Side-chain replacements in an antibody against a YbaB/EbfC family protein

The target is a YbaB/EbfC family DNA-binding protein from Clostridia: MFISMGKLGQQLEELQVDAIKIKVRVVKADSAVELVLNGLQQVQEISFGRGAAALWNKGELAAVIKEAFNEGVLESRRLLRDEVTRKTGITLPHVPGLF

The starting Fv, with heavy (HC) and light (LC) chains each numbered sequentially: VH: QVQLQQSGAELARPGASVKLSCKASGYTSTDQRVNWVKQRTGQGLEWIGEISDGFDKVYYNEKFKGKATLTADKSSSTAYMQLSSLTSEDSAVYFCTRGAYESYVYFLPFAYWGQGTLVTVSA VL: QAVVTQESALTTSPGETVTLTCRSSTGAVTTANDVNWVQEKPDHLFTGLIGGTSKRFPGVPARFSGSLIGDKAALTITGAQTEDEAIYFCALNDVRTAVFGGGTKLTVL

Modelled complex:
Amino acid sequence: MFISMGKLGQQLEELQVDAIKIKVRVVKADSAVELVLNGLQQVQEISFGRGAAALWNKGELAAVIKEAFNEGVLESRRLLRDEVTRKTGITLPHVPGLF
Amino acid sequence: QVQLQQSGAELARPGASVKLSCKASGYTSTDQRVNWVKQRTGQGLEWIGEISDGFDKVYYNEKFKGKATLTADKSSSTAYMQLSSLTSEDSAVYFCTRGAYESYVYFLPFAYWGQGTLVTVSA
Amino acid sequence: QAVVTQESALTTSPGETVTLTCRSSTGAVTTANDVNWVQEKPDHLFTGLIGGTSKRFPGVPARFSGSLIGDKAALTITGAQTEDEAIYFCALNDVRTAVFGGGTKLTVL
Repeated sequence: MFISMGKLGQQLEELQVDAIKIKVRVVKADSAVELVLNGLQQVQEISFGRGAAALWNKGELAAVIKEAFNEGVLESRRLLRDEVTRKTGITLPHVPGLF
Repeated sequence: QVQLQQSGAELARPGASVKLSCKASGYTSTDQRVNWVKQRTGQGLEWIGEISDGFDKVYYNEKFKGKATLTADKSSSTAYMQLSSLTSEDSAVYFCTRGAYESYVYFLPFAYWGQGTLVTVSA
Repeated sequence: QAVVTQESALTTSPGETVTLTCRSSTGAVTTANDVNWVQEKPDHLFTGLIGGTSKRFPGVPARFSGSLIGDKAALTITGAQTEDEAIYFCALNDVRTAVFGGGTKLTVL
């Protein structure tokens, strides 16, 4: 099906609303860190589990948090790309840092 | 090999409470996320809730809030579900389940299943 | 809460490819629903097959694959075997909840 520019604009607005509903849960280091992000990569929840104290004592907690966040961002962007394709039929190129 | 061993069958009166257990073995992780599922005879599955004692979190299906209480004992790798104010509607087989991965993206984890615990509430 | 709908029964033959589907009353099924597929064999023998829409759990035969087709989740058995005769449930989640479908009884003749 051919999508007009007007219909594409409407679908993009709907996508932004729908992106907030997408959720990504990332758990790292044996339940030390949990993050929940939405499809716009906004952090919804951060939780520290029992493993976090051990990581803090070893000086490793910040690195684990960084890994969890970066993985969550990558997954959130992948889900957003999939939703764009489903809604519009347009496959976005993978552009590091954007999609 | 992951194994989930559930407690034995329960026979209870209406209005009573029962506490079911689910013990895990074959895992190397100390954190345990356990889901509980209800199956009535000839019917499908209902998700009851999830407990993770590593994050001190419990999530319930709204239908089971007030009916089910999930707890866990990390030292024994055992999860518990207490069912309160029993009625005939609570007669079912109850399963515990656990995931196969503790990956960077947490999946809803119905990988490994216990053998089930039959609960019978006599009228 | 969403209603998750599956075919009540399907029949296939050994060696054939069969596809089971899973639909949500609230809209299209997406990867955000983190679809799981579970097999029930007689006497309440439950085995997880697929999580995260398409990821096979350890030890699950390669003939089982999960995907999205249109607005539905799908479990495909490529080259069905007689031992695949079972009831198959899908489950959809939204981070903090899960809803099971009614199950599909697969007969392999």

All structures and binding outcomes here are predictions, with no measurements behind them.

1. Q: Do HC Ser29 to Asn, Asp31 to Gly and Gly54 to Tyr push affinity up or down? A: Far down, by prediction. Originally, HC Ser29 and Asp31 hydrogen-bond to target Asp30 and Ser31, and HC Gly54 pairs backbones with target Arg50. The variant cannot be placed reliably, so its contacts are unknown. The starting antibody remains the working design.

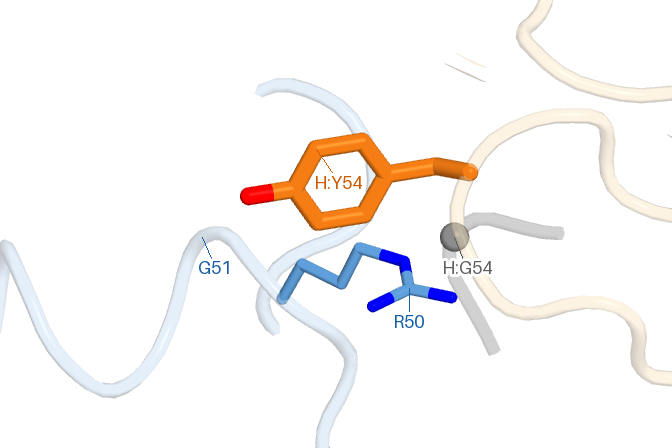
HC Gly54 to Tyr overlaid on the earlier pose, with old in gray, new in orange and target Arg50 and Gly51 in blue. Dashes in these pictures mark polar contacts in a single prediction; a bond that most other predictions lack is treated as absent in the text.

2. Q: What's the verdict on HC Phe55 to Glu, HC Val105 to Met and LC Asp94 to Phe? A: Unfavourable, with much weaker predicted binding and no dependable pose. HC Phe55 lies against target Val27, Ser31 through Glu34, and Ser47 through Gly49. A carboxylate there may sacrifice packing and repel target Glu34.

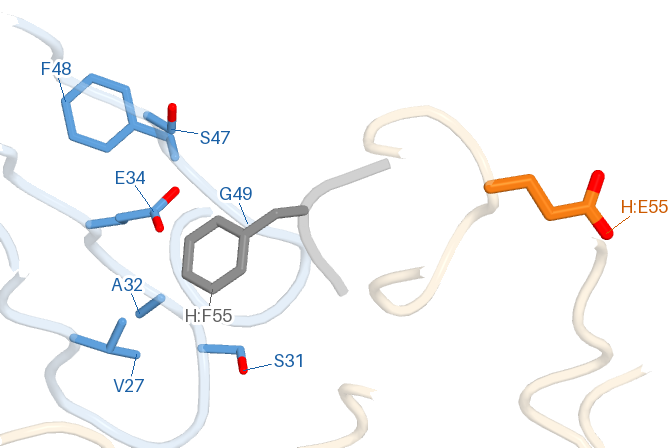
HC Phe55 to Glu, overlaid near target Val27, Glu34 and Phe48.

3. Q: Good or bad for binding: HC Gly54 to Asn, HC Val105 to Ile and LC Arg96 to Tyr? A: Very good, by prediction. HC Asn54 hydrogen-bonds to the target backbone at Ser31 as well as Arg50. The larger HC Ile105 keeps target Glu75 and reaches Val26. LC Tyr96 rests against target Glu45, replacing a salt bridge, while HC Arg33 gains one with target Glu34. No replacement can be credited alone, and all three enter the working design.

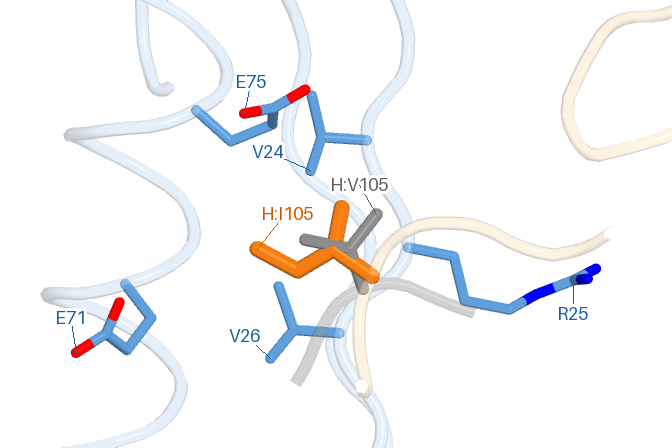
HC Val105 to Ile near target Val24, Val26 and Glu75.

4. Q: In your opinion, do HC Phe55 to Leu, Lys57 to Glu and Tyr101 to Ala move affinity up or down? A: Sharply down in the model, without a trustworthy pose. HC Lys57 forms a salt bridge with target Glu45, so reversing its charge probably brings repulsion. Both discarded rings also touch target Val27 in the working design.

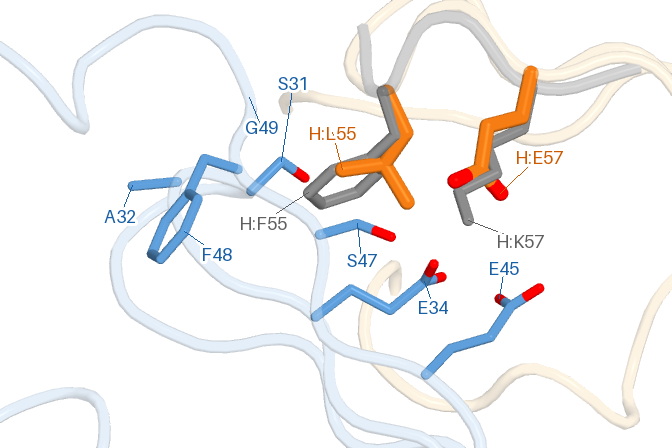
HC Phe55 to Leu and Lys57 to Glu, overlaid near target Glu34, Glu45 and Phe48.

5. Q: What's the verdict on HC Phe55 to Asn, LC Thr31 to Ala and LC Val95 to Ile? A: Unfavourable, with weaker computed binding. Small, polar HC Asn55 only grazes target Ser47 and Phe48. LC Ala31 loses threonine's hydrogen bonds to target Leu79 and Glu83, and LC Ile95 loses target Val36. Any of these losses could matter.

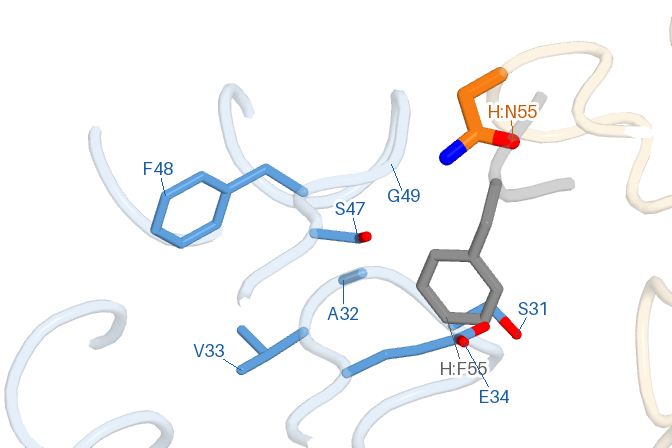
HC Phe55 to Asn near target Ser47 and Phe48.

6. Q: Good or bad for binding: HC Lys57 to Phe, Tyr101 to Val and Phe107 to Tyr? A: Very bad, as modelled, with no reliable placement. Phenylalanine cannot reproduce lysine's salt bridge to target Glu45 or hydrogen bond to Ser47, and valine may fall short of target Val27.

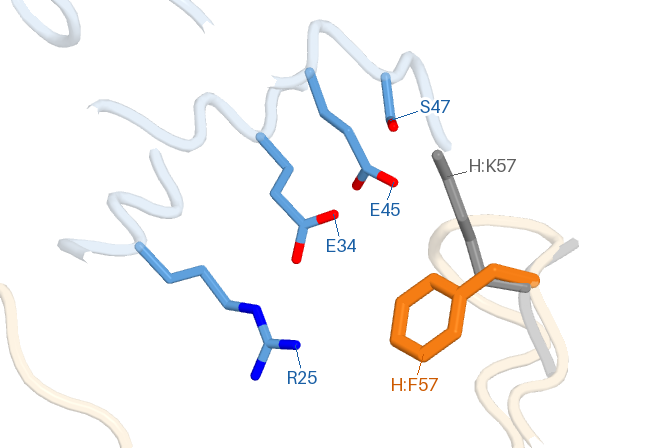
HC Lys57 to Phe, overlaid near target Glu45 and Ser47.

7. Q: Would you expect HC Tyr104 to Ser, HC Tyr106 to Arg and LC Tyr96 to His to push affinity up or down? A: Down, by prediction. HC Ser104 loses most of the ring's packing against target Val27, Lys28 and Glu71. HC Arg106 pairs with target Glu75 but approaches positive Arg78, where tyrosine hydrogen-bonds to both. These costs seem to outweigh LC His96's new hydrogen bonds to target Arg25 and Glu45.

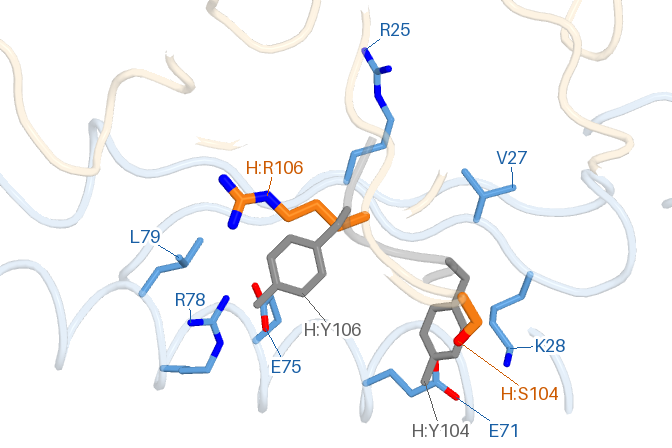
HC Tyr104 to Ser and Tyr106 to Arg near target Val27, Glu75 and Arg78.

8. Q: What's the verdict on HC Phe55 to Leu, HC Tyr101 to Trp and LC Thr31 to Val? A: Unfavourable: predicted binding weakens. Leucine covers less of the phenylalanine site, keeping target Ser31, Glu34 and Ser47. HC Trp101 loses target Val27. LC Val31 touches target Leu79 but has no hydroxyl to bond with its backbone.

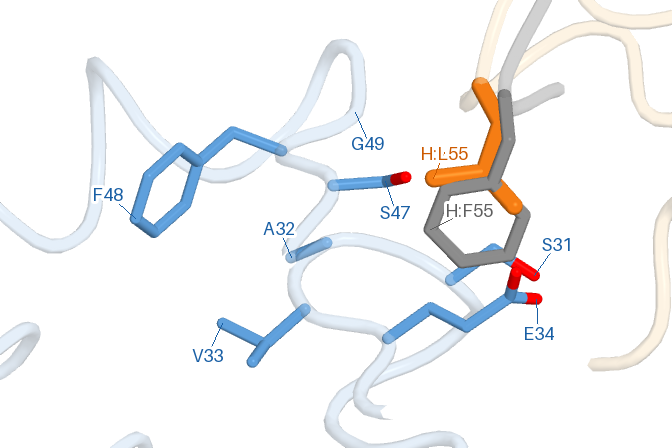
HC Phe55 to Leu near target Ser31, Glu34 and Ser47.

9. Q: Good or bad for binding: HC Phe55 to Asp, Tyr59 to Asn and Ile105 to Leu? A: Very bad, in the computation, and the pose is uncertain. A short acid probably suits the broad patch beside target Glu34 poorly. Leucine's different branching could also disturb packing against target Val26 and Glu75.

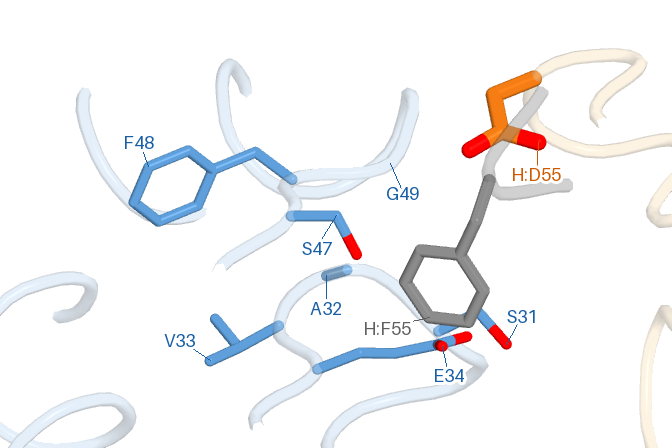
HC Phe55 to Asp near target Glu34 and Phe48.

10. Q: Which way do HC Phe55 to Lys, LC Thr30 to Val and LC Tyr96 to Ile push affinity? A: Far down, by prediction. HC Lys55 merely brushes target Phe48 and Gly49, forming no salt bridge with Glu34. LC Val30 loses target Glu83 and Arg86, and LC Ile96 loses target Glu45, so packing thins on both chains.

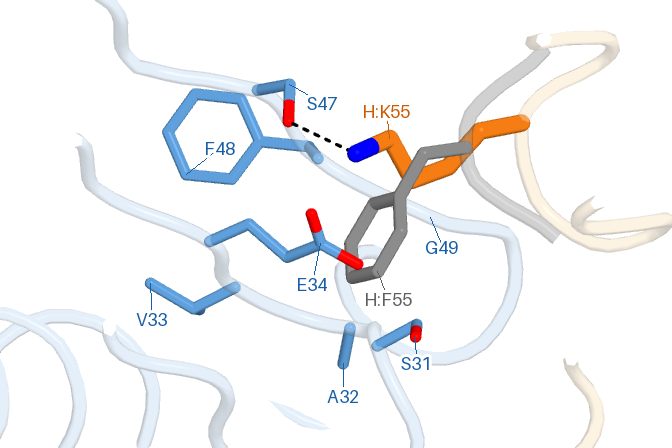
HC Phe55 to Lys near target Glu34, Phe48 and Gly49.

11. Q: What's the verdict on HC Arg33 to Gln, Asn54 to Glu and Ile105 to Gln? A: Strongly unfavourable for predicted binding, with no convincing pose. Neutral HC Gln33 cannot keep the salt bridge to target Glu34. HC Glu54 lacks asparagine's side-chain hydrogen-bond donor, and polar HC Gln105 may suit target Val26 less well.

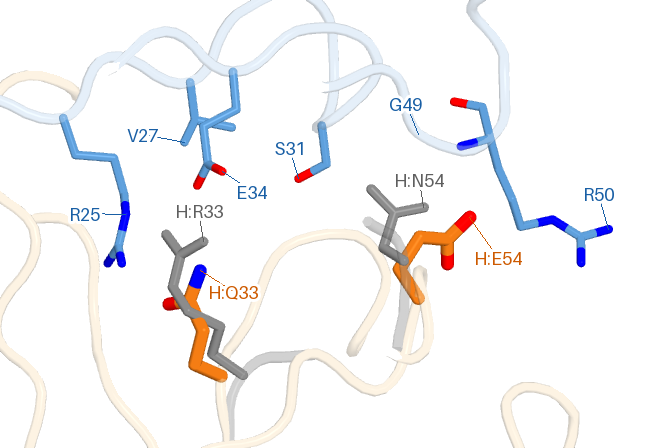
HC Asn54 to Glu and Arg33 to Gln, overlaid near target Ser31, Glu34 and Arg50.

12. Q: Good or bad for binding: HC Asp31 to Thr, LC Ala28 to Val and LC Tyr96 to Gly? A: Very bad, as modelled, and the placement is unresolved. The first two positions only skim target Ser31 and Arg86 in the working design. Removing the ring against target Glu45 is therefore a plausible cause, though unproven.

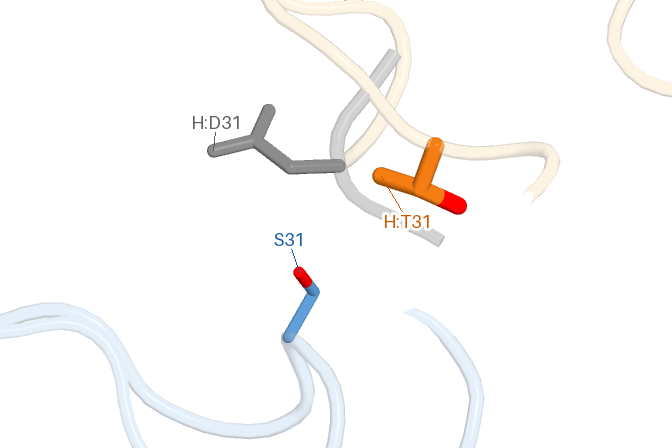
HC Asp31 to Thr, overlaid near target Ser31.

13. Q: In your view, do HC Asn54 to Asp, HC Phe55 to Arg and LC Thr31 to Ala send affinity up or down? A: Down, by prediction. HC Arg55 gains a salt bridge with target Glu34 but gives up packing on Val27, Ala32 and Val33. HC Asp54 loses the bond to target Ser31's backbone, and LC Ala31 again forfeits threonine's hydrogen bonds.

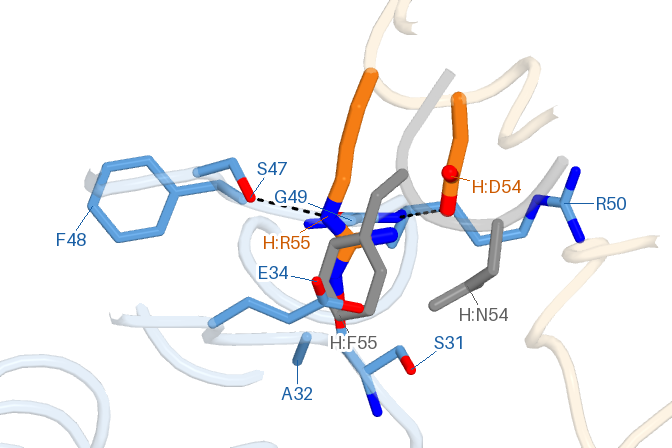
HC Phe55 to Arg and Asn54 to Asp near target Ser31, Glu34 and Arg50.

14. Q: What's the verdict on HC Lys57 to Tyr, HC Tyr106 to Lys and LC Val95 to Thr? A: Unfavourable, with far weaker computed binding and no credible pose. HC Tyr57 cannot form the salt bridge with target Glu45. HC Lys106 may repel target Arg78, and LC Thr95 adds polarity where valine meets target Val36.

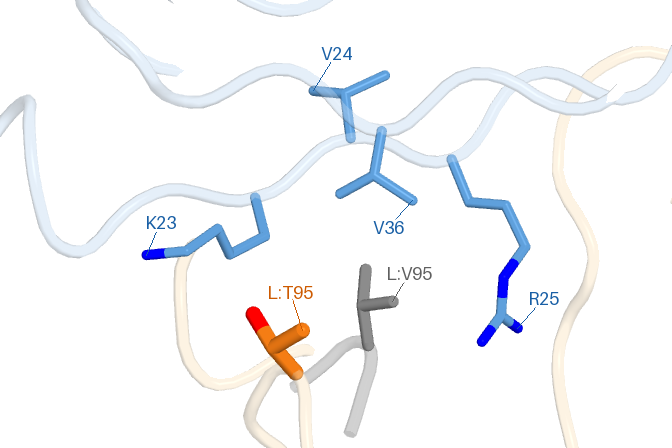
LC Val95 to Thr, overlaid near target Lys23, Arg25 and Val36.

15. Q: Good or bad for binding: HC Ile105 to Arg, HC Tyr106 to Phe and LC Tyr96 to Glu? A: Bad, by prediction. HC Arg105 trades packing against target Val26 and Glu75 for a backbone bond with Arg25. Lacking a hydroxyl, HC Phe106 loses the bonds to target Glu75 and Arg78. LC Glu96 makes no lasting contact, perhaps repelled by target Glu45.

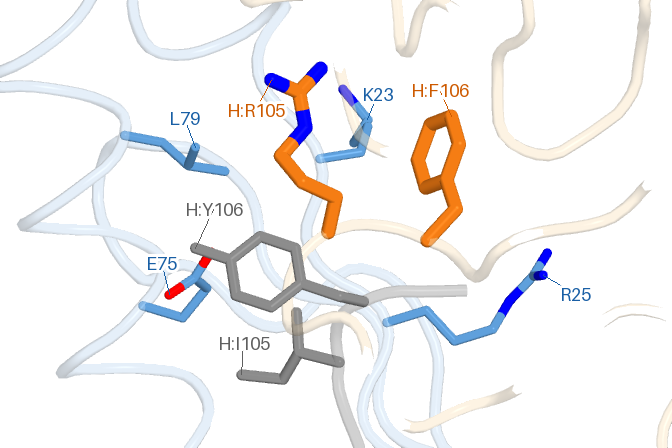
HC Ile105 to Arg and Tyr106 to Phe near target Arg25 and Glu75, with the old binder overlaid on the new pose.

16. Q: Do HC Phe55 to Met, HC Tyr106 to Trp and LC Val95 to Leu push affinity up or down? A: Down, in the model. Methionine retains much of the phenylalanine site but misses target Val27, Ala32 and Val33. HC Trp106 exchanges bonds to target Glu75 and Arg78 for a backbone bond with Arg25. LC Leu95 keeps target Val36 but loses Lys23 and Arg25, suggesting that shape matters alongside hydrophobicity.

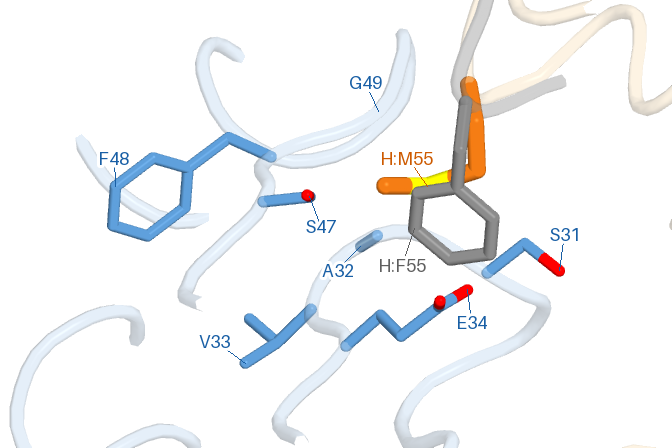
HC Phe55 to Met near target Ser31, Glu34 and Phe48.

17. Q: What's the verdict on HC Glu102 to Lys, Tyr106 to Gln and Phe107 to Gln? A: Favourable: predicted binding improves. HC Glu102 has no stable partner, whereas Lys102 lies against target Asp30 and bonds through its backbone to target Ser31. HC Ser103 gains bonds to the target backbone at Ala29 and Asp30. Removing an acid near target Asp30 may let this loop settle. HC Gln106 loses tyrosine's bonds, and HC Gln107 still just grazes target Arg25, so their contacts explain no gain. All three join the working design.

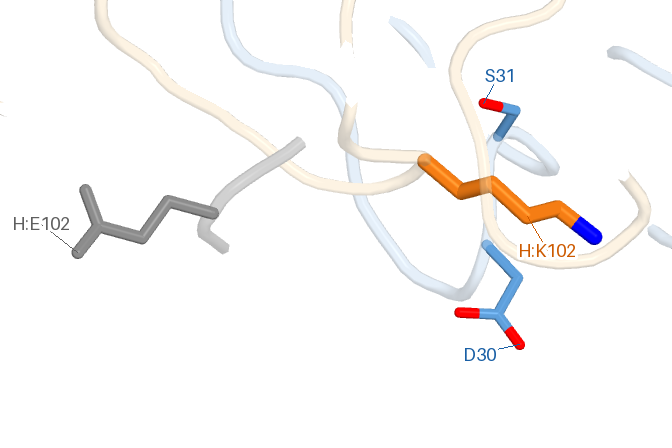
HC Glu102 to Lys near target Asp30 and Ser31, with the old binder overlaid on the new pose.

The best design combines rounds 3 and 17 and is predicted to bind far better than the start, with moderate confidence in its interface: VH: QVQLQQSGAELARPGASVKLSCKASGYTSTDQRVNWVKQRTGQGLEWIGEISDNFDKVYYNEKFKGKATLTADKSSSTAYMQLSSLTSEDSAVYFCTRGAYKSYIQQLPFAYWGQGTLVTVSA VL: QAVVTQESALTTSPGETVTLTCRSSTGAVTTANDVNWVQEKPDHLFTGLIGGTSKRFPGVPARFSGSLIGDKAALTITGAQTEDEAIYFCALNDVYTAVFGGGTKLTVL

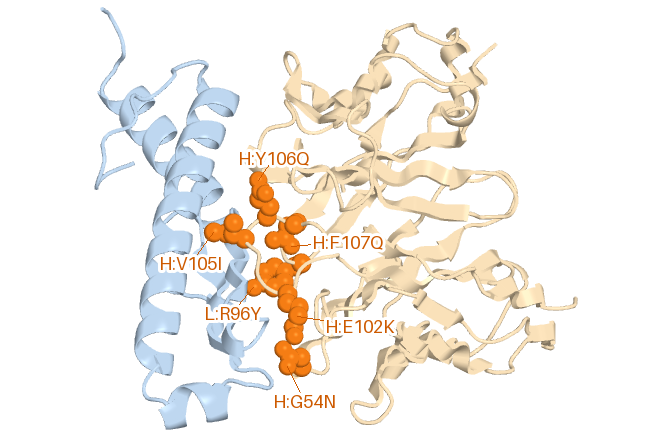
The final complex, with the target pale blue, the binder pale orange and side chains differing from the start as orange spheres.

What does this target want? Because replacements come in groups, each preference is an inference. The predictions favour phenylalanine at HC 55, spread across the target strands around Glu34 and Phe48, and positive side chains at HC 33 and 57 facing target Glu34 and Glu45. HC Glu50 pairs with target Arg25 but goes untested.

Around target Asp30 and Ser31, they favour HC Asn54's amide and HC Lys102 in place of an acid. Packing comes from aromatic HC Tyr104 and LC Tyr96, against target Val27 and Glu45, and from branched HC Ile105 and LC Val95, against target Val26 and Val36. LC Thr31 offers a hydroxyl to the target helix, while HC Tyr106's bonds appear dispensable.

The predictions argue against removing the HC Phe55 ring or HC Lys57 charge, placing acids beside target Glu34 or Glu45, and assuming that similar hydrophobic side chains are interchangeable.